Researcher: The target is a GIY-YIG nuclease family protein from Actinomycetes: MDNETYLALSRICGHHLLRPCPGPYEIDPEEMPTASAAVYIAADERNQVCYVGSVCRPKDPEGLASHVREYLKAVQKTARWRYLYVLPLRSNTAEAEVRGIAGEVSGWLLPYDRERWSDSD

The starting design is an antibody Fv: VH: QVQLVQSGAEVKKPGASVKVSCKASGYVSLSDYVHWVRQAPGQGLEWMGRIIPLVSAIKYAPRLQDRVTMTRDTSTSTVYMELSSLRSEDTAVYYCARQVTPLNPSSPRDEYWGQGTTVTVSS VL: DVVMTQSPLSLPVTLGQPASISCKSSQSLQLKPPLTYLNWFQQRPGQSPRRLIYKLSNRDSGVPDRFSGSGSGTDFTLKISRVEAEDVGVYYCMQTNYDPPTFGQGTRLEIK

Modelled complex:
């Protein structure tokens, strides 16, 4: 995903965006931007978007990193994930808004595992 | 280049508290991870905990969680570690270590250490 | 806590010769291939520790290429291809896959 596309997606977040974090990031909890809430975009080794998800853990300042660590243990779901793009959101963003932003981002990107894996925790 | 300067040596009696400071010079990010590690005389290294100054996100070693408090002052680029109810086995050199947040994903993953602070607990 | 066991604990080496330090973990340090959360540190006499290797095999900035890390799930090795006088010190492995992070007991490298 190029920088222009990332910036366009960051505008979908509106005032909820904590800060832009242009990627890609290695899919590694230790490399994640610090955020309690985020929309994340998984891409494969060919940089093709395979999944869009979200995290909302207002009591965990490292909620994104924690979520990524838990997801990496789900070997089948994350088997193709090579990179993450991250839209970190302000900690006061309501869960419904976090999920709504993730839905809009998914609608723009059309990830190829979208129908295979539901957006569930 | 980042340098971490720690507060000076301390001599304490059992039951007292000690507060060690770790001040960064040079460019630092509030999203850096700052760890505290101690080393008793002639012994190995023990991780005590870490803080992310940006959000004051703290994790303590379970063995120490009842006695250790980590804080920060973002205006002075300083983090603090306070250990209460000191015992003779807390005699050690206390180090801070800072994991620099890269400016972009391709940037180096650098880690810097303070000079250490000797804390001696004796009656 | 994950136990990290180093061997040998004392390693006398002749200048210019290779050195090898073993580290064994009580639990797998591999989160997802290729991610392995094993670090190596050097502590020269009278100095603070210095990280040499992170995530199994990545050298920190300024670390000479004579240092290399390798291993799998629970068995890890730090190699020094040609020991120099400045390499004298204590070497620690450290895991960060499980909380709390834990260190090995250390390996003292000396020039004989």
């Amino acid at each position: 995903m190029d920088n222009e596309t990332y910036l366009a997606l960051s505008r979908i977040c509106g005032h909820h965006l904590l800060r832009p974090c242009p990627g890609p990031y290695e899919i590694d909890p230790e490399e994640m931007p610090t955020a309690s809430a985020a929309v994340y975009i998984a891409a494969d080794e060919r940089n093709q978007v395979c999944y869009v998800g979200s995290v909302c853990r207002p009591k965990d300042p490292e909620g994104l990193a924690s979520h990524v660590r838990e997801y990496l243990k789900a070997v089948q779901k994350t088997a193709r994930w090579r990179y993450l793009y991250v839209l970190p959101l302000r900690s006061n963003t309501a869960e419904a808004e976090v999920r709504g932003i993730a839905g809009e981002v998914s609608g723009w990107l059309l990830p190829y595992d979208r129908e295979r894996w539901s957006d569930s925790d | 280049q980042v340098q971490l300067v720690q507060s000076g040596a301390e001599v304490k009696k059992p039951g007292a508290s000690v507060k060690v400071s770790c001040k960064a010079s040079g460019y630092v990010s509030l999203s850096d991870y700052v760890h505290w590690v101690r080393q008793a005389p002639g012994q190995g290294l023990e991780w005590m905990g870490r803080i992310i100054p940006l959000v004051s996100a703290i994790k303590y070693a379970p063995r120490l969680q009842d006695r250790v408090t980590m804080t920060r002052d973002t205006s002075t680029s300083t983090v603090y570690m306070e250990l209460s109810s000191l015992r003779s086995e807390d005699t050690a050199v206390y180090y801070c270590a800072r994991q620099v947040t890269p400016l972009n994903p391709s940037s180096p993953r650098d880690e810097y250490w303070g000079q250490g602070t000797t804390v001696t607990v004796s009656s | 806590d994950v136990v990290m066991t180093q061997s040998p604990l004392s390693l006398p080496v002749t200048l210019g010769q290779p050195a090898s330090i073993s580290c064994k973990s009580s639990q797998s340090l591999q989160l997802k291939p290729p991610l392995t959360y094993l670090n190596w540190f050097q502590q020269r006499p009278g100095q603070s520790p210095r990280r040499l290797i992170y995530k199994l095999s990545n050298r920190d900035s300024g670390v000479p290429d004579r240092f290399s890390g390798s291993g799998s799930g629970t068995d890890f090795t730090l190699k020094i291809s040609r020991v120099e006088a400045e390499d004298v010190g204590v070497y620690y492995c450290m895991q960060t896959n499980y909380d709390p992070p834990t260190f090995g007991q250390g390996t003292r490298l000396e020039i004989k």

How does it sit?

Modeller: Every structure and outcome here comes from computation, with nothing measured at the bench. H: and L: mark the binder's heavy and light chains, each numbered sequentially; target residues have no prefix.

The binder covers an acidic stretch. L:Lys55 forms salt bridges with Asp28 and Glu31, H:Arg109 pairs with Glu31, and L:Tyr37 and L:Thr96 hydrogen-bond to Asp28 and Glu30, respectively. CDR-L1 also reaches Leu72, while CDR-H2 meets Pro61 and Glu62.

Researcher: What does H:Ile52→Leu do? That CDR-H2 isoleucine rests against Glu62.

Modeller: The calculation disfavors it, and the mutant has no reliable placement. The two side chains are the same size, so the position of the branch may matter.

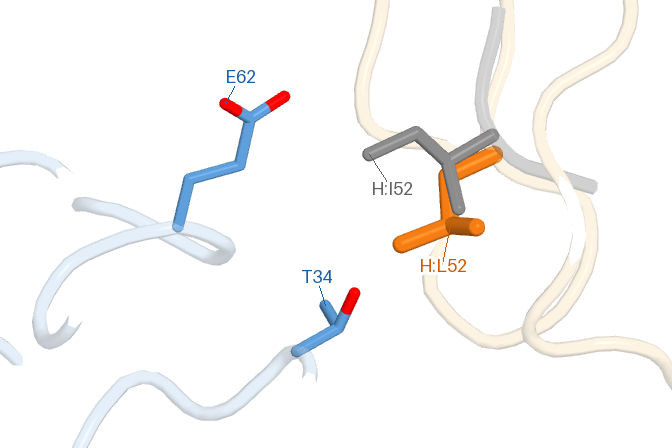
H:Ile52→Leu, with the old side chain gray, the new one orange, and target residues Thr34 and Glu62 blue. Only one of the repeated predictions is pictured each time, with dashes for its possible hydrogen bonds; only those that persist from model to model count as bonds in the text.

Researcher: And L:Lys55→Gly, at the CDR-L2 lysine bridging Asp28 and Glu31?

Modeller: It is a poorer predicted binder than the incumbent, still the starting design. Its pose is uncertain, but losing a positive charge between two carboxylates is the likely cost.

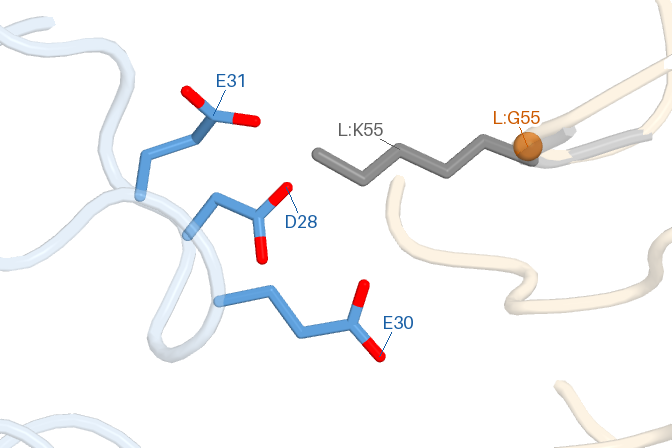
L:Lys55→Gly, laid onto the earlier design's pose, with Asp28, Glu30 and Glu31.

Researcher: In CDR-L1, L:Leu31 touches Pro29, Arg69 and Leu72. What about L:Leu31→Gly?

Modeller: That is predicted to be harmful, and no trustworthy contacts emerge. Glycine probably gives up nonpolar packing on these helical residues and loosens the loop.

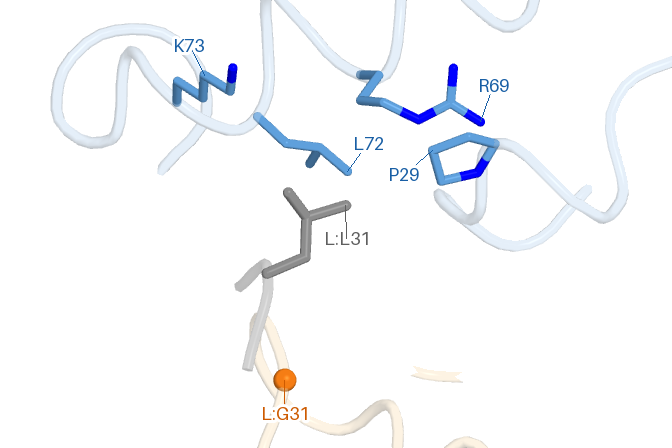
L:Leu31→Gly, with Pro29, Arg69, Leu72 and Lys73.

Researcher: H:Arg109→Gly changes the CDR-H3 partner of Glu31. How does it fare?

Modeller: It is disfavored, and the binder cannot be placed with confidence. Presumably the acidic stretch needs this countercharge too.

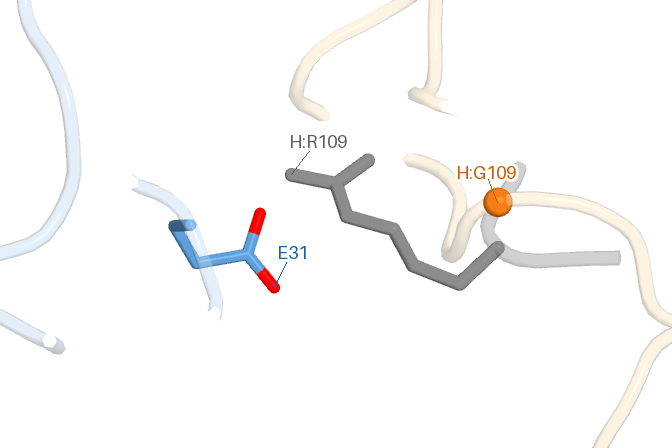
H:Arg109→Gly, laid onto the earlier design's pose, with Glu31.

Researcher: What of L:Tyr37→Arg? The CDR-L1 tyrosine hydrogen-bonds to Asp28 and lies against it and Glu30.

Modeller: Predicted binding is poorer, with the arrangement left unclear. Even beside acids, a positive charge apparently cannot stand in for the flat ring and its hydroxyl.

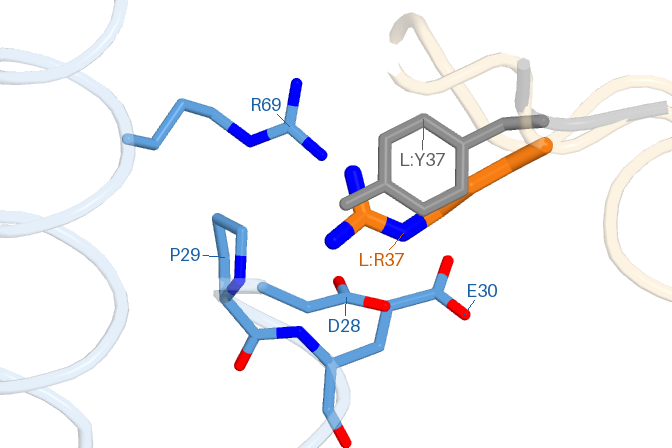
L:Tyr37→Arg, laid onto the earlier design's pose, with Asp28, Pro29, Glu30 and Arg69.

Researcher: In the same loop, L:Leu35 leans on Asp28. And L:Leu35→Trp?

Modeller: The calculation disfavors it, so the starting design remains the incumbent. There is no dependable pose to inspect, though the indole may be too bulky here.

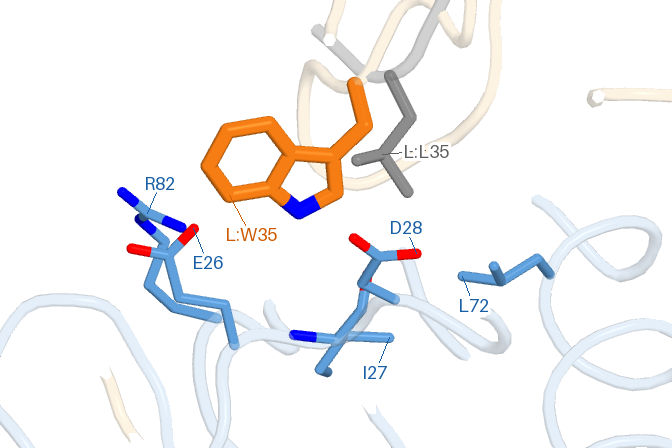
L:Leu35→Trp, with Glu26, Ile27, Asp28, Leu72 and Arg82.

Researcher: H:Ser31, in CDR-H1, makes no consistent contact. What happens with H:Ser31→Asp?

Modeller: This mutant is a far better predicted binder and becomes the incumbent. The aspartate forms a salt bridge with Arg19 and hydrogen-bonds to the backbone and side chain of Thr34. Elsewhere, H:Ala57 gains contact with Glu62, while H:Tyr33 loses its hydrogen bond there. The carboxylate probably adds an anchor that the shorter, neutral serine cannot.

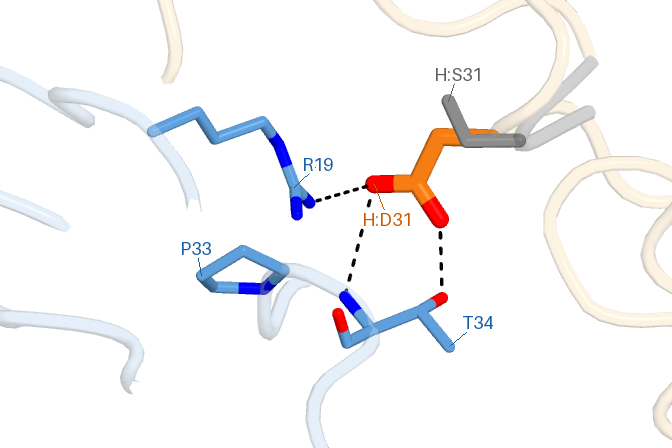
H:Ser31→Asp, with Arg19, Pro33 and Thr34.

Researcher: On that background, what about L:Leu35→Arg, at the leucine touching Asp28?

Modeller: It is strongly disfavored, and its placement is unreliable. Arginine and tryptophan are both larger than leucine, which suggests that compact fit matters more here than charge.

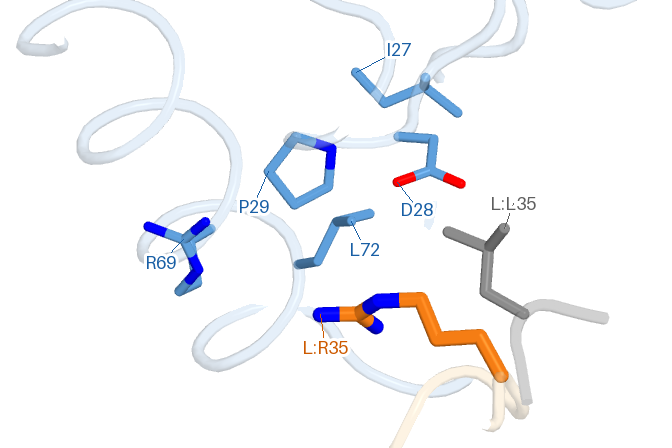
L:Leu35→Arg, with Ile27, Asp28, Pro29, Arg69 and Leu72.

Researcher: In the incumbent, H:Pro105 of CDR-H3 sits against Tyr25. What does H:Pro105→Ile do?

Modeller: The calculation strongly favors it, and it is carried forward. The isoleucine nestles against Pro24, Tyr25, Glu26 and Tyr83, and its backbone hydrogen-bonds to that of Pro24. Proline lacks an amide hydrogen, so the gain plausibly combines a new donor with broader packing. Among other shifts, L:Lys55 adds a salt bridge to Glu26 and L:Asn97 loses a hydrogen bond to Arg69.

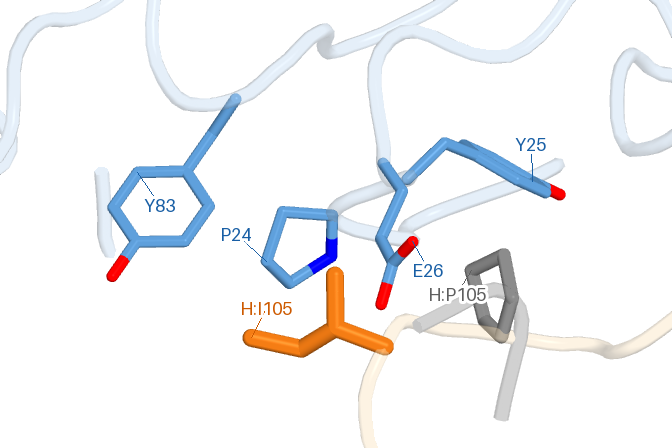
H:Pro105→Ile, with the old binder laid onto the new pose beside Pro24, Tyr25, Glu26 and Tyr83.

Researcher: And H:Asp31→Lys, where the aspartate engages Arg19 and Thr34?

Modeller: That gives a far poorer predicted binder, so aspartate stays. The lysine touches Arg19, bringing like charges together, and the bonds to Thr34 disappear. Across serine, aspartate and lysine, the ranking seems to follow charge complementarity with Arg19.

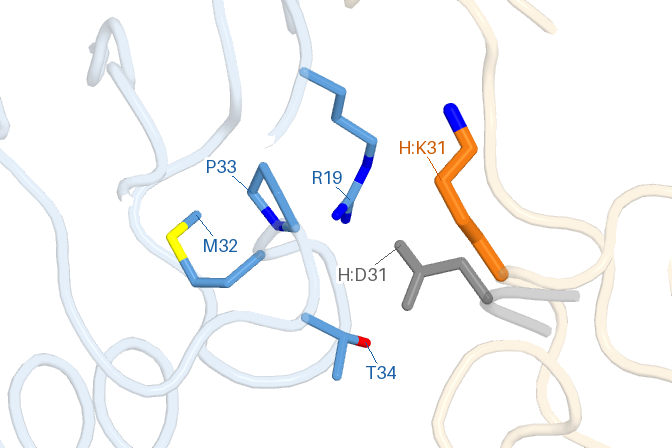
H:Asp31→Lys, with Arg19, Met32, Pro33 and Thr34.

Researcher: H:Thr101, in CDR-H3, only grazes Glu31 and Met32. What about H:Thr101→Lys?

Modeller: The replacement is predicted to be helpful and joins the incumbent. Lysine lies along Met32 and hydrogen-bonds to its backbone and to Thr34. H:Tyr33 also picks up Glu30, while H:Val55 loses touch with Thr34. The lysine makes no salt bridge, so its reach and hydrogen bonding are the likelier explanation.

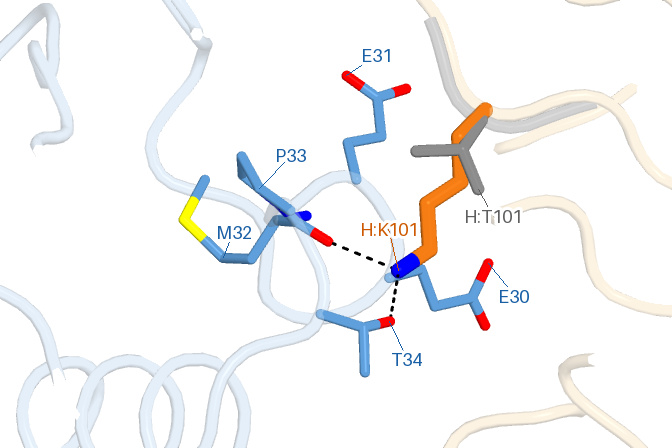
H:Thr101→Lys, with Glu30, Glu31, Met32, Pro33 and Thr34.

Researcher: In CDR-L3, L:Asn97 hydrogen-bonds to Arg69 through backbone and side chain. How does L:Asn97→Arg compare?

Modeller: It is predicted to be harmless but no improvement, and is not kept. The arginine finds no lasting partner. L:Lys55 gains a salt bridge with Glu30, while H:Arg109 loses one with Glu26. Either the Arg69 bonds contribute little or such shifts offset their loss.

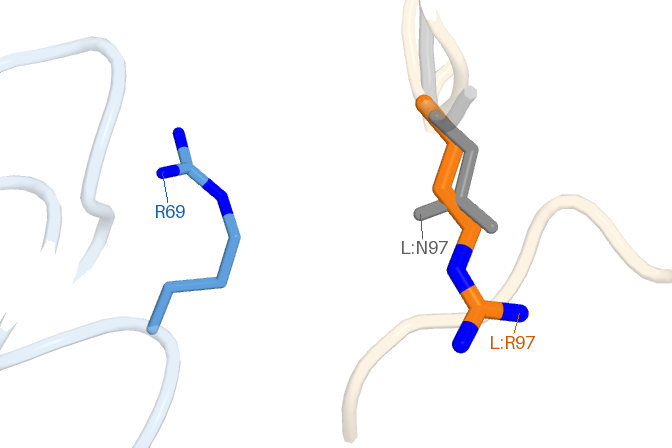
L:Asn97→Arg, with Arg69.

Researcher: What of H:Asn104→Ser? That CDR-H3 asparagine contacts Gly23 and Pro24.

Modeller: The calculation has no real preference, and the incumbent stands. Serine touches only Gly23, suggesting that this residue's contact with Pro24 is dispensable.

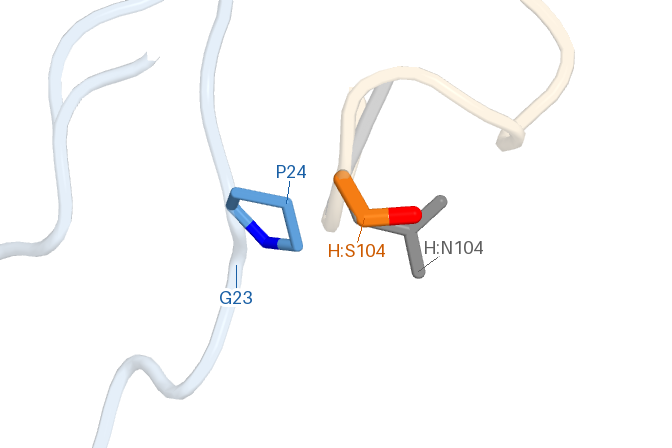
H:Asn104→Ser, with Gly23 and Pro24.

Researcher: Its neighbor H:Leu103 just brushes Gly23 and Tyr25. And H:Leu103→Tyr?

Modeller: Predicted binding is about the same, so leucine stays. Tyrosine skims the same residues, although H:Ile52 gains contact with Thr34. The position is probably too peripheral for a ring to add much.

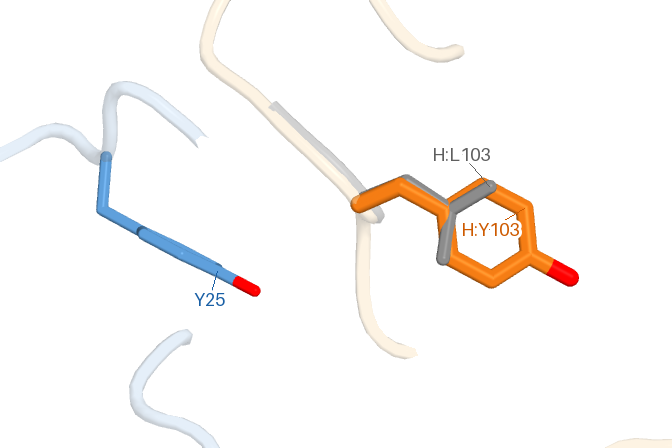
H:Leu103→Tyr, with Tyr25.

Researcher: How about H:Asn104→Gln, again at the asparagine against Gly23 and Pro24?

Modeller: It is neither favored nor disfavored, and is not adopted. Glutamine keeps both contacts, while H:Ile105 loses Tyr25. With shorter and longer polar residues both tolerated, length seems unimportant here.

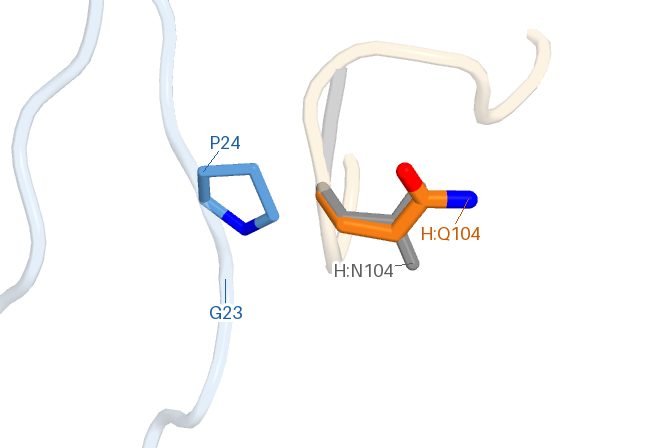
H:Asn104→Gln, with Gly23 and Pro24.

Researcher: L:Pro34, in CDR-L1, has no regular target partner. What does L:Pro34→Arg do?

Modeller: It is neutral in the calculation, leaving the incumbent in place. Arginine finds no partner either. Nearby, L:Leu31 gains Pro29 and Arg69, and L:Lys32 trades a hydrogen bond to the backbone of Thr78 for one to that of Ile27. Together with losses elsewhere, these shifts apparently even out.

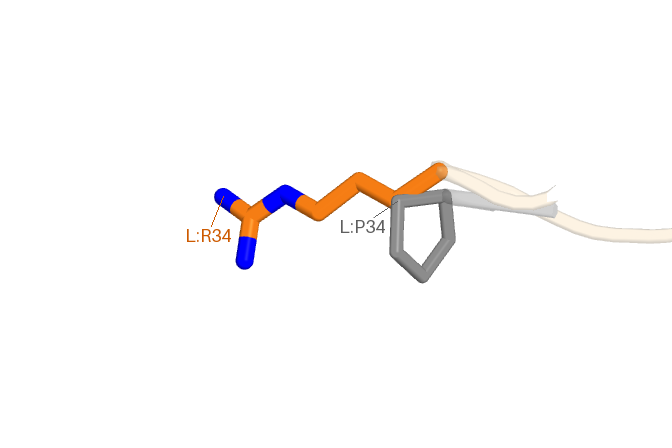
L:Pro34→Arg, with no target residue near enough to be drawn.

Researcher: Which design is best overall?

Modeller: The one carrying H:Ser31→Asp + H:Thr101→Lys + H:Pro105→Ile, a far better predicted binder than the start, with a confidently modelled interface: VH: QVQLVQSGAEVKKPGASVKVSCKASGYVSLDDYVHWVRQAPGQGLEWMGRIIPLVSAIKYAPRLQDRVTMTRDTSTSTVYMELSSLRSEDTAVYYCARQVKPLNISSPRDEYWGQGTTVTVSS VL: DVVMTQSPLSLPVTLGQPASISCKSSQSLQLKPPLTYLNWFQQRPGQSPRRLIYKLSNRDSGVPDRFSGSGSGTDFTLKISRVEAEDVGVYYCMQTNYDPPTFGQGTRLEIK

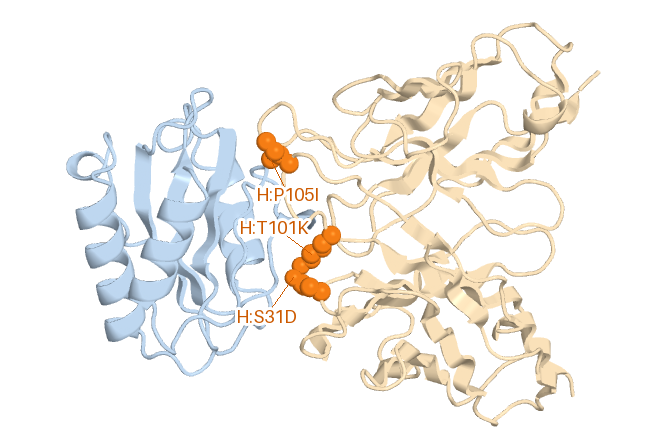
The whole final complex, with the target pale blue, the binder pale orange, and side chains that differ from the start as orange spheres.

Researcher: What does this target want from a binder?

Modeller: The predictions favor locally matched charge: basic L:Lys55 and H:Arg109 against the patch of Glu26, Asp28 and Glu31, but acidic H:Asp31 beside Arg19. In CDR-H3 they favor a long hydrogen-bond donor, H:Lys101, reaching Met32 and Thr34, and a nonpolar residue with a free backbone amide, H:Ile105, against Pro24 and its neighbors. They also prefer the aliphatic shapes of H:Ile52, L:Leu31 and L:Leu35, and the ring and hydroxyl of L:Tyr37.

They argue against cutting contact residues back to glycine, enlarging L:Leu35, setting lysine beside Arg19, or swapping a packing residue for arginine merely because acids are near. The replacements at H:Leu103, H:Asn104, L:Pro34 and L:Asn97 are tolerated but bring no predicted gain.